Scientist: The target is a bacterial CdiA-CT RNase A domain-containing protein: MRSRSATYPDHETAQWATQQVVNANEQVIHRWLAQSTRSRLTIEASWPTRSEPVGRVLLQAMMLAGRGSVDVRAARVILRREPTRPHGFTVHATFPVYL

The starting antibody Fv, numbered sequentially along each chain: VH: EVQLVESGGGLVQPGGSLRLSCAASGFTIKYEQMNWVRQAPGKGLEWVGEISYYGEYTTTHYAESVKGRFTISRDDSKNSLYLQMNSLKTEDTAVYYCARREDDDDDDGDYSEYFDPWGQGTTVTVSS VL: DIVMTQTPLSLSVTPGQPASISCKSSQSLVDPDGDIFLNWVLQKPGQSPQRLIYEASNRFSGVPDRFSGSGSGTDFTLKISRVEAEDVGVYYCMQTYDVPTFGQGTKLEIK

This is the structural model for those sequences.
Amino acid sequence: MRSRSATYPDHETAQWATQQVVNANEQVIHRWLAQSTRSRLTIEASWPTRSEPVGRVLLQAMMLAGRGSVDVRAARVILRREPTRPHGFTVHATFPVYL
Amino acid sequence: EVQLVESGGGLVQPGGSLRLSCAASGFTIKYEQMNWVRQAPGKGLEWVGEISYYGEYTTTHYAESVKGRFTISRDDSKNSLYLQMNSLKTEDTAVYYCARREDDDDDDGDYSEYFDPWGQGTTVTVSS
Amino acid sequence: DIVMTQTPLSLSVTPGQPASISCKSSQSLVDPDGDIFLNWVLQKPGQSPQRLIYEASNRFSGVPDRFSGSGSGTDFTLKISRVEAEDVGVYYCMQTYDVPTFGQGTKLEIK
Repeated sequence: MRSRSATYPDHETAQWATQQVVNANEQVIHRWLAQSTRSRLTIEASWPTRSEPVGRVLLQAMMLAGRGSVDVRAARVILRREPTRPHGFTVHATFPVYL
Repeated sequence: EVQLVESGGGLVQPGGSLRLSCAASGFTIKYEQMNWVRQAPGKGLEWVGEISYYGEYTTTHYAESVKGRFTISRDDSKNSLYLQMNSLKTEDTAVYYCARREDDDDDDGDYSEYFDPWGQGTTVTVSS
Repeated sequence: DIVMTQTPLSLSVTPGQPASISCKSSQSLVDPDGDIFLNWVLQKPGQSPQRLIYEASNRFSGVPDRFSGSGSGTDFTLKISRVEAEDVGVYYCMQTYDVPTFGQGTKLEIK
């Protein structure tokens, strides 16, 4: 698993952002599930006009410059094929991202 | 040792049928994405199809050139993959390989998918 | 389906000389997380295909360091810094981003 320095502010925001990423990528997910393809699918969405950030990210360049994390308005979700789930996948990882 | 061994190739007339087998050892094929790849004489590699496991269902996907004529199946109790080939054409003449699509999430956070292992192949000749 | 185009289709190389093979895909093989679904496969004469390079640039165990891969997006390259007699065979790029597809192959021969 790739190490990431990103946090959602709370569970409610994490669940909202994750659901929005999944909703925004419905067609991509459908094609992924229906076709013989990758075991994992990475999807994302952004909300550049949202009044509140969805989380914070510590970028390597900012860490090297001695600066703190930044507010972000995008999220990335990693889905994994899961044979035992009715929808055929599970959320493997979800996190805010700097785009 | 992880290994795949194909069998069942032979000579068949156009319009005929043949079933290929691929026996797996060193791993369990249940919940694996298993593939058939073929190579016509003097030609390159051509993907034929894949079988995967998805919830309570087996999912399959096929190259357009074989869709409707070929069927991939699996017998978990025998740890074996099959390719049923019907309505064979001369252009189906090839060496047929089975291969596992492997996914790897290494410690550095890099993710990859590739075919490993490959079988040795079995030869199908479709000729009058 | 994603079309994979290799150039050249044939190479004839003096032992000790470098070789370079290009592979181009009809769409990006990179996902949003930066993972690259491009592999190189070698088929030696009379043998089944064998793994060579994964994720565009990573050598499988046992692959000599004279083999190197590079590229991202749609443009990929396999290089052999000094070709040896054992390197003879057909090299394929293949993608696992979607339904698997292969390049046409590049036959490497020794002069």

All structures and outcomes here are a model's predictions, unverified by measurement.

The first round is VL F37D, replacing a ring that rests against target R38. What happens?

Colleague: Predicted binding is much weaker, so the parent sequence stays. No reliable pose emerges, but R38 probably benefits more from an aromatic face here than from an opposite charge.

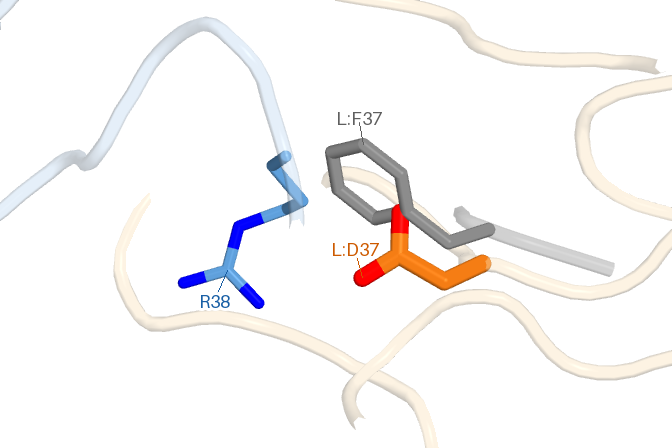
VL F37D is overlaid on the parent's pose near target R38, with the old side chain gray, the new one orange and the target blue. Here and below, any dashes link polar atoms that lie close in one sampled model; the description keeps to bonds found in a majority of the models.

Scientist: VH E113 lies against target R38 and S39 and hydrogen-bonds to the S39 backbone. What about E113I?

Colleague: It brings a large predicted loss. The pose is uncertain, though isoleucine's inability to make that side-chain bond is a plausible cause.

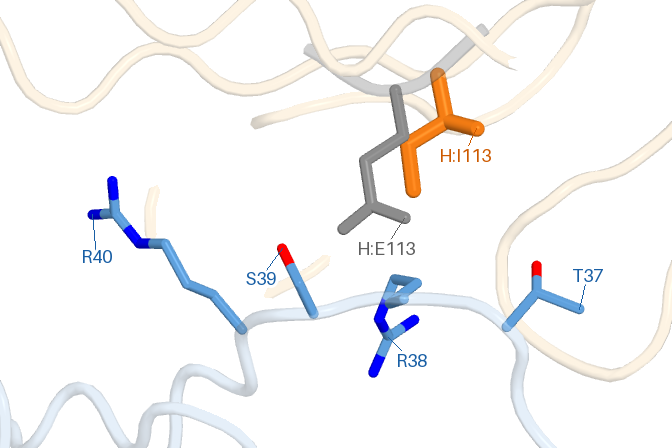
VH E113I is shown with target T37 through R40.

Scientist: And VH G109K, where glycine's backbone hydrogen-bonds to target R2?

Colleague: That is predicted to diminish binding. Lysine finds no lasting partner, and VL D33 loses its salt bridge to target R4. Positive charge may be unwelcome near these arginines.

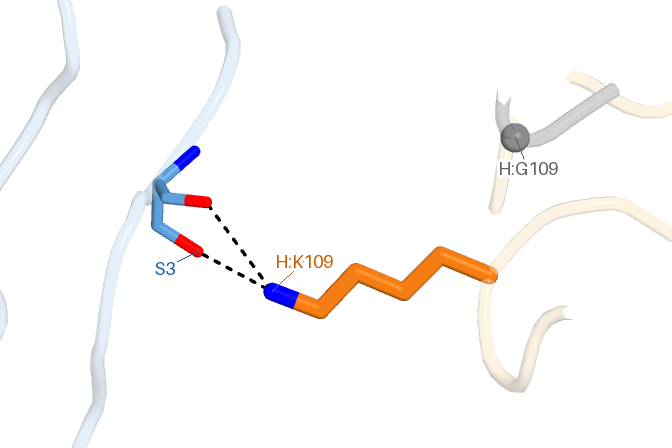
VH G109K appears near target S3, with the parent overlaid on the new pose.

Scientist: What if that glycine becomes valine, VH G109V?

Colleague: Predicted binding is about the same, so glycine stays. Valine keeps the backbone bond and touches target R2 and R4. There seems to be room for a side chain, suggesting lysine's problem is charge or length.

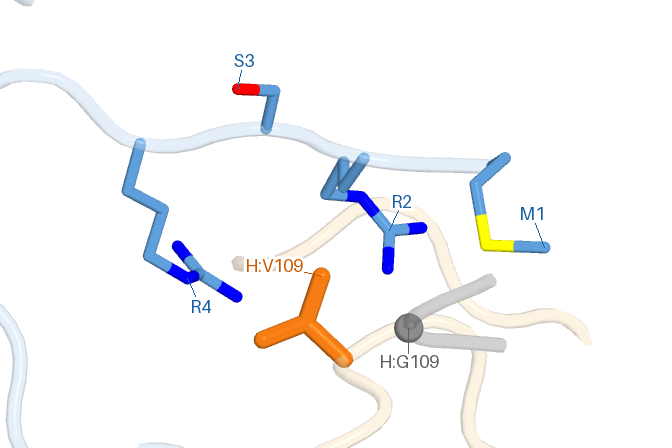
VH G109V is shown with target M1 through R4.

Scientist: VH Y54, in CDR-H2, only grazes target P83. How does Y54V fare?

Colleague: It is far less likely to bind, by the model, and has no dependable pose. That faint contact doesn't explain so large an effect.

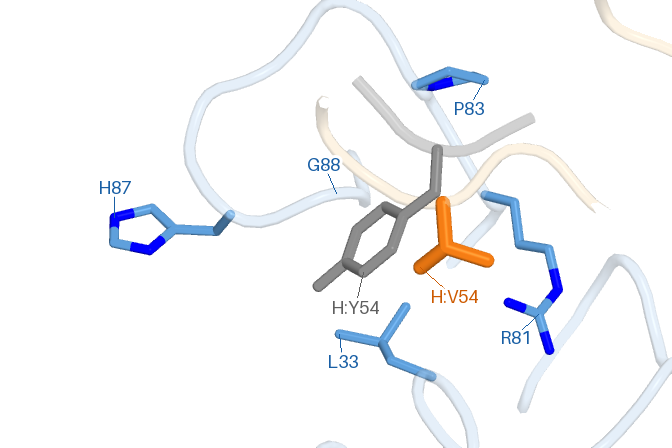
VH Y54V appears with nearby target residues, including R81 and P83.

Scientist: Next is VH E50D, shortening an acid that just brushes target T37.

Colleague: Predicted binding is stronger, and E50D enters the parent sequence. Aspartate settles against T37, while VL D31 gains packing against target T42. The shorter side chain may fit better while preserving the charge.

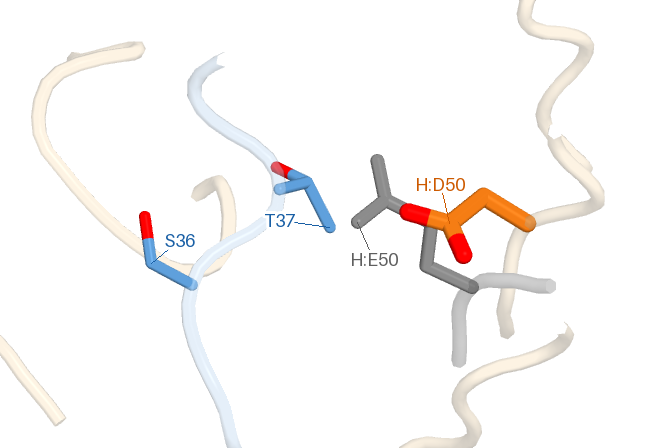
VH E50D is shown beside target S36 and T37.

Scientist: VL Y97, in CDR-L3, leans on target R38 and hydrogen-bonds to it through its own backbone. What does Y97D do?

Colleague: It is predicted to diminish binding sharply. The model cannot place it reliably, but as at VL 37, a small acid seems a poor replacement for a ring beside R38.

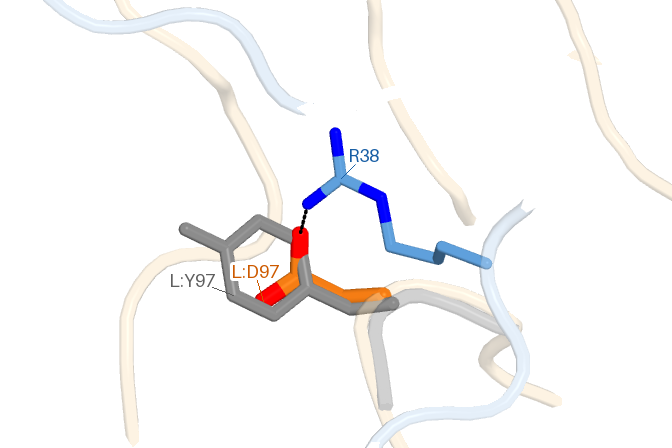
VL Y97D appears with target R38.

Scientist: In the current parent sequence, VH Q33 only skims target T37 and S39. And Q33R?

Colleague: Predicted binding hardly moves, so glutamine remains. Arginine hydrogen-bonds to the T37 backbone, but VH D50 loses its packing there and VH R101 its hydrogen bond. The changes may cancel.

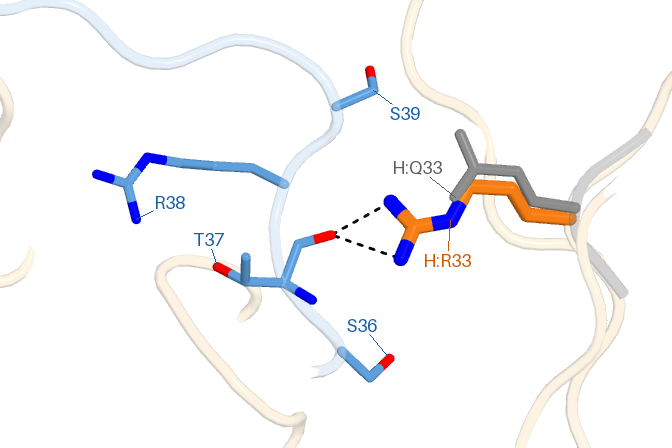
VH Q33R is shown with target S36 through S39.

Scientist: What about VL V99F, where valine touches target Q35 in a helix?

Colleague: This is a predicted gain, and it is carried forward. Phenylalanine spreads across target A34 through T37 and makes a backbone-to-backbone hydrogen bond with Q35. Covering the helix end and adjoining loop probably outweighs losses elsewhere, including the salt bridge from VH D103 to target R80.

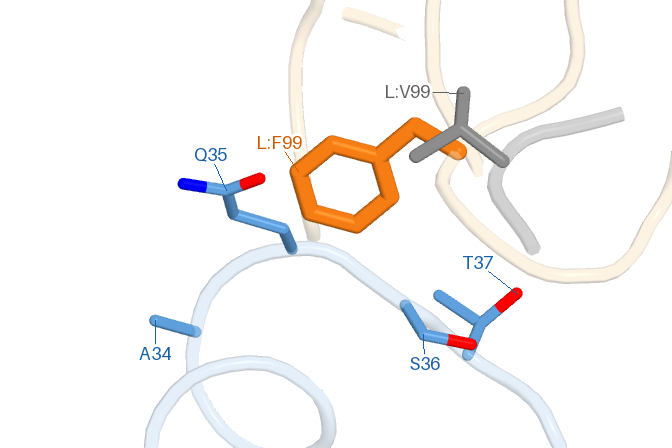
VL V99F appears alongside target A34 through T37.

Scientist: With VL F99 present, VH Q33 hydrogen-bonds to target T37. How does Q33R do in this setting?

Colleague: Again predicted binding is essentially level, and the substitution is left out. Arginine bonds to the T37 backbone instead, apparently an even trade.

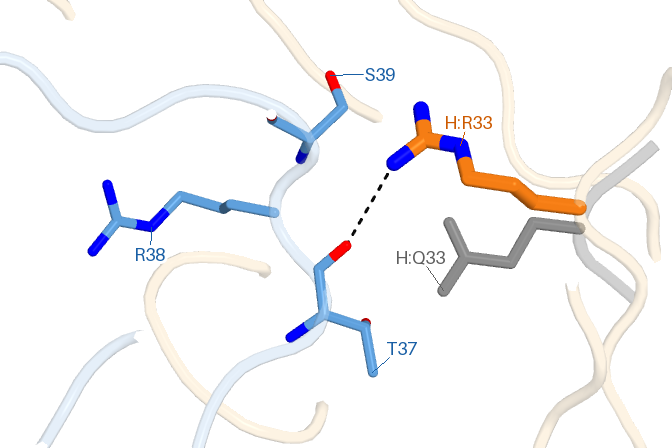
VH Q33R is shown with target T37, R38 and S39.

Scientist: VL F37E puts a longer acid in place of the ring against target R38. What follows?

Colleague: A large predicted loss, with no trustworthy pose. Both acids fare badly, which points to the missing ring more than to insufficient reach.

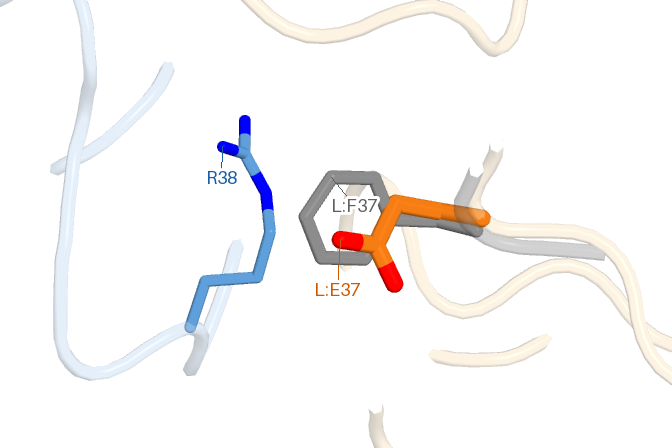
VL F37E is overlaid on the parent's pose beside target R38.

Scientist: VL F99 covers target A34 through T37 and bonds to the Q35 backbone. What about F99P?

Colleague: Predicted binding is weaker, so phenylalanine stays. The pose shifts, and proline makes only glancing contact with target Q35 through T37. It lacks both the broad ring and a backbone NH, and either could matter.

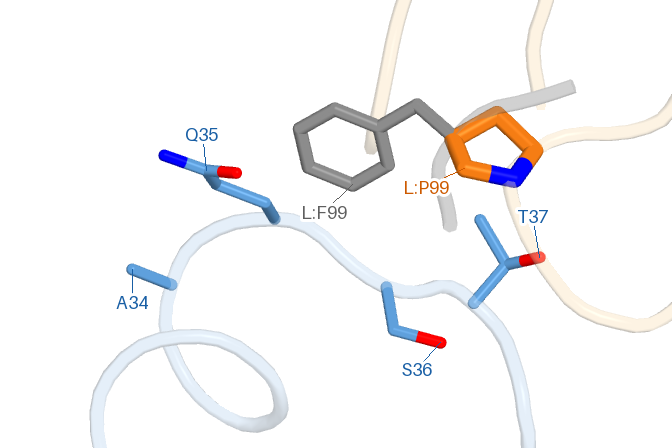
VL F99P appears with target A34 through T37.

Scientist: VH Y54 now sits against target R81 and P83. How does Y54T compare?

Colleague: By the model, it is much less likely to bind. Its pose is unresolved, but threonine and valine are both short and branched, so tyrosine's reach and flat surface may be what counts.

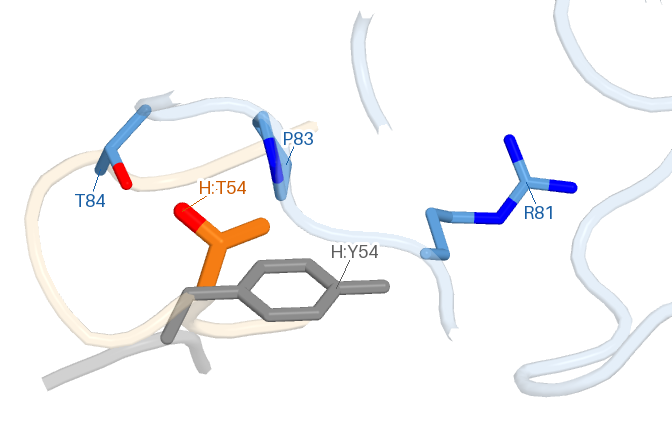
VH Y54T is overlaid on the parent's pose near target R81, P83 and T84.

Scientist: VH D110, initially salt-bridged to target R2, now only brushes target M1. What does D110T do?

Colleague: It is predicted to boost binding and joins the parent sequence. Threonine scarcely reaches R2, so its own contacts explain little. However, VH G109 regains its backbone bond to R2 and VL D33 packs against that arginine, suggesting an indirect benefit.

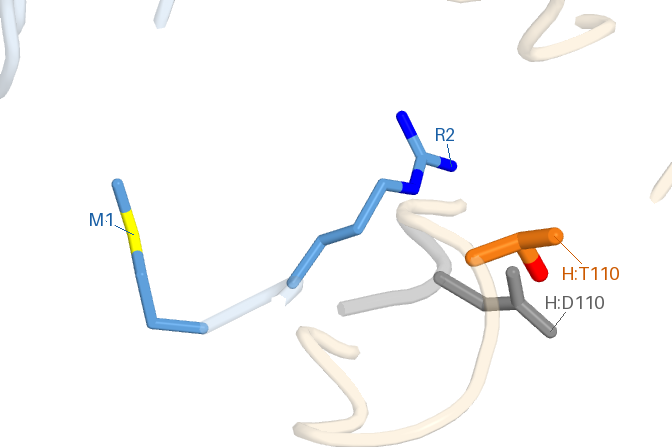
VH D110T is shown with target M1 and R2.

Scientist: VH R101 both presses against target T37 and hydrogen-bonds to it. And R101N?

Colleague: Predicted binding is far weaker, and arginine is kept. No convincing pose forms; asparagine may be too short to reach T37.

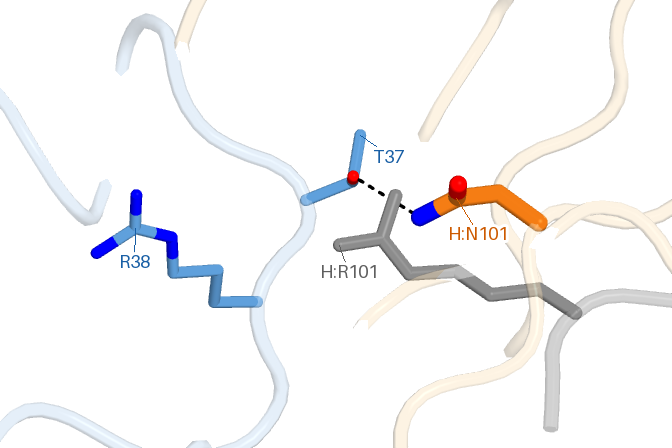
VH R101N appears beside target T37 and R38.

Scientist: What about VH Y111E, replacing a ring that lies on target R40?

Colleague: The predicted loss is large, so tyrosine stays. Glutamate hardly meets R40, and the hydrogen bonds from VH E113 to target S39 and VL D31 to target T42 disappear. The ring probably helps seat the surrounding interface.

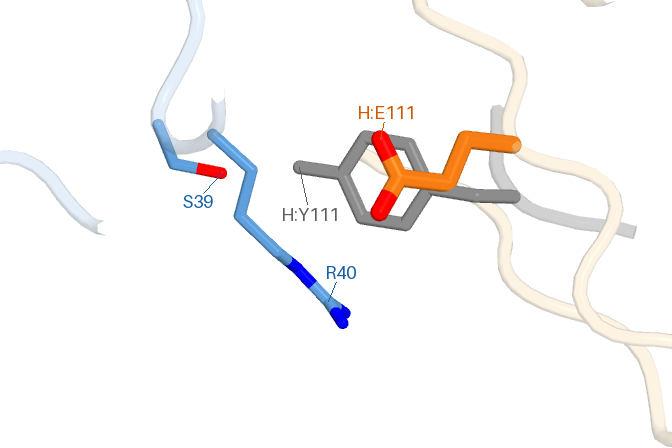
VH Y111E is shown with target S39 and R40.

Scientist: Which design ranks highest overall?

Colleague: The one combining VH E50D, VH D110T and VL V99F, with much stronger predicted binding than the start: VH: EVQLVESGGGLVQPGGSLRLSCAASGFTIKYEQMNWVRQAPGKGLEWVGDISYYGEYTTTHYAESVKGRFTISRDDSKNSLYLQMNSLKTEDTAVYYCARREDDDDDDGTYSEYFDPWGQGTTVTVSS VL: DIVMTQTPLSLSVTPGQPASISCKSSQSLVDPDGDIFLNWVLQKPGQSPQRLIYEASNRFSGVPDRFSGSGSGTDFTLKISRVEAEDVGVYYCMQTYDFPTFGQGTKLEIK

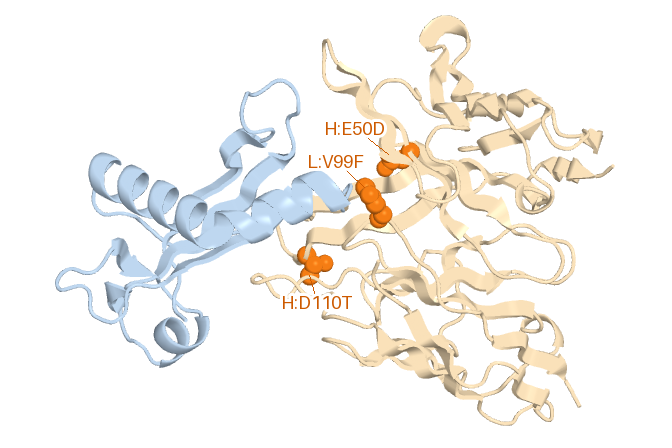
The whole complex shows the target pale blue, the binder pale orange and the side chains that differ from the start as orange spheres.

Scientist: So what does this target want from a binder?

Colleague: The predictions favor aromatic rings against its arginines: VL F37 and Y97 on target R38, VH Y111 on target R40, and VH Y54 on target R81 and P83. They also favor VL F99 across target Q35 to T37, the long VH R101 and short VH D50 at T37, and VH E113 accepting a hydrogen bond from the target S39 backbone.

Near the target's N-terminus, they favor glycine or valine over lysine at VH 109, and threonine over aspartate at VH 110. Acids do have a place: VL D33 pairs with target R2, R4 and R76, and VH D105 with target R40, though no round tests them. What to avoid, by the model, is trading a packed ring for an acid or a small residue, or removing the polar side chains that hold target T37 and S39.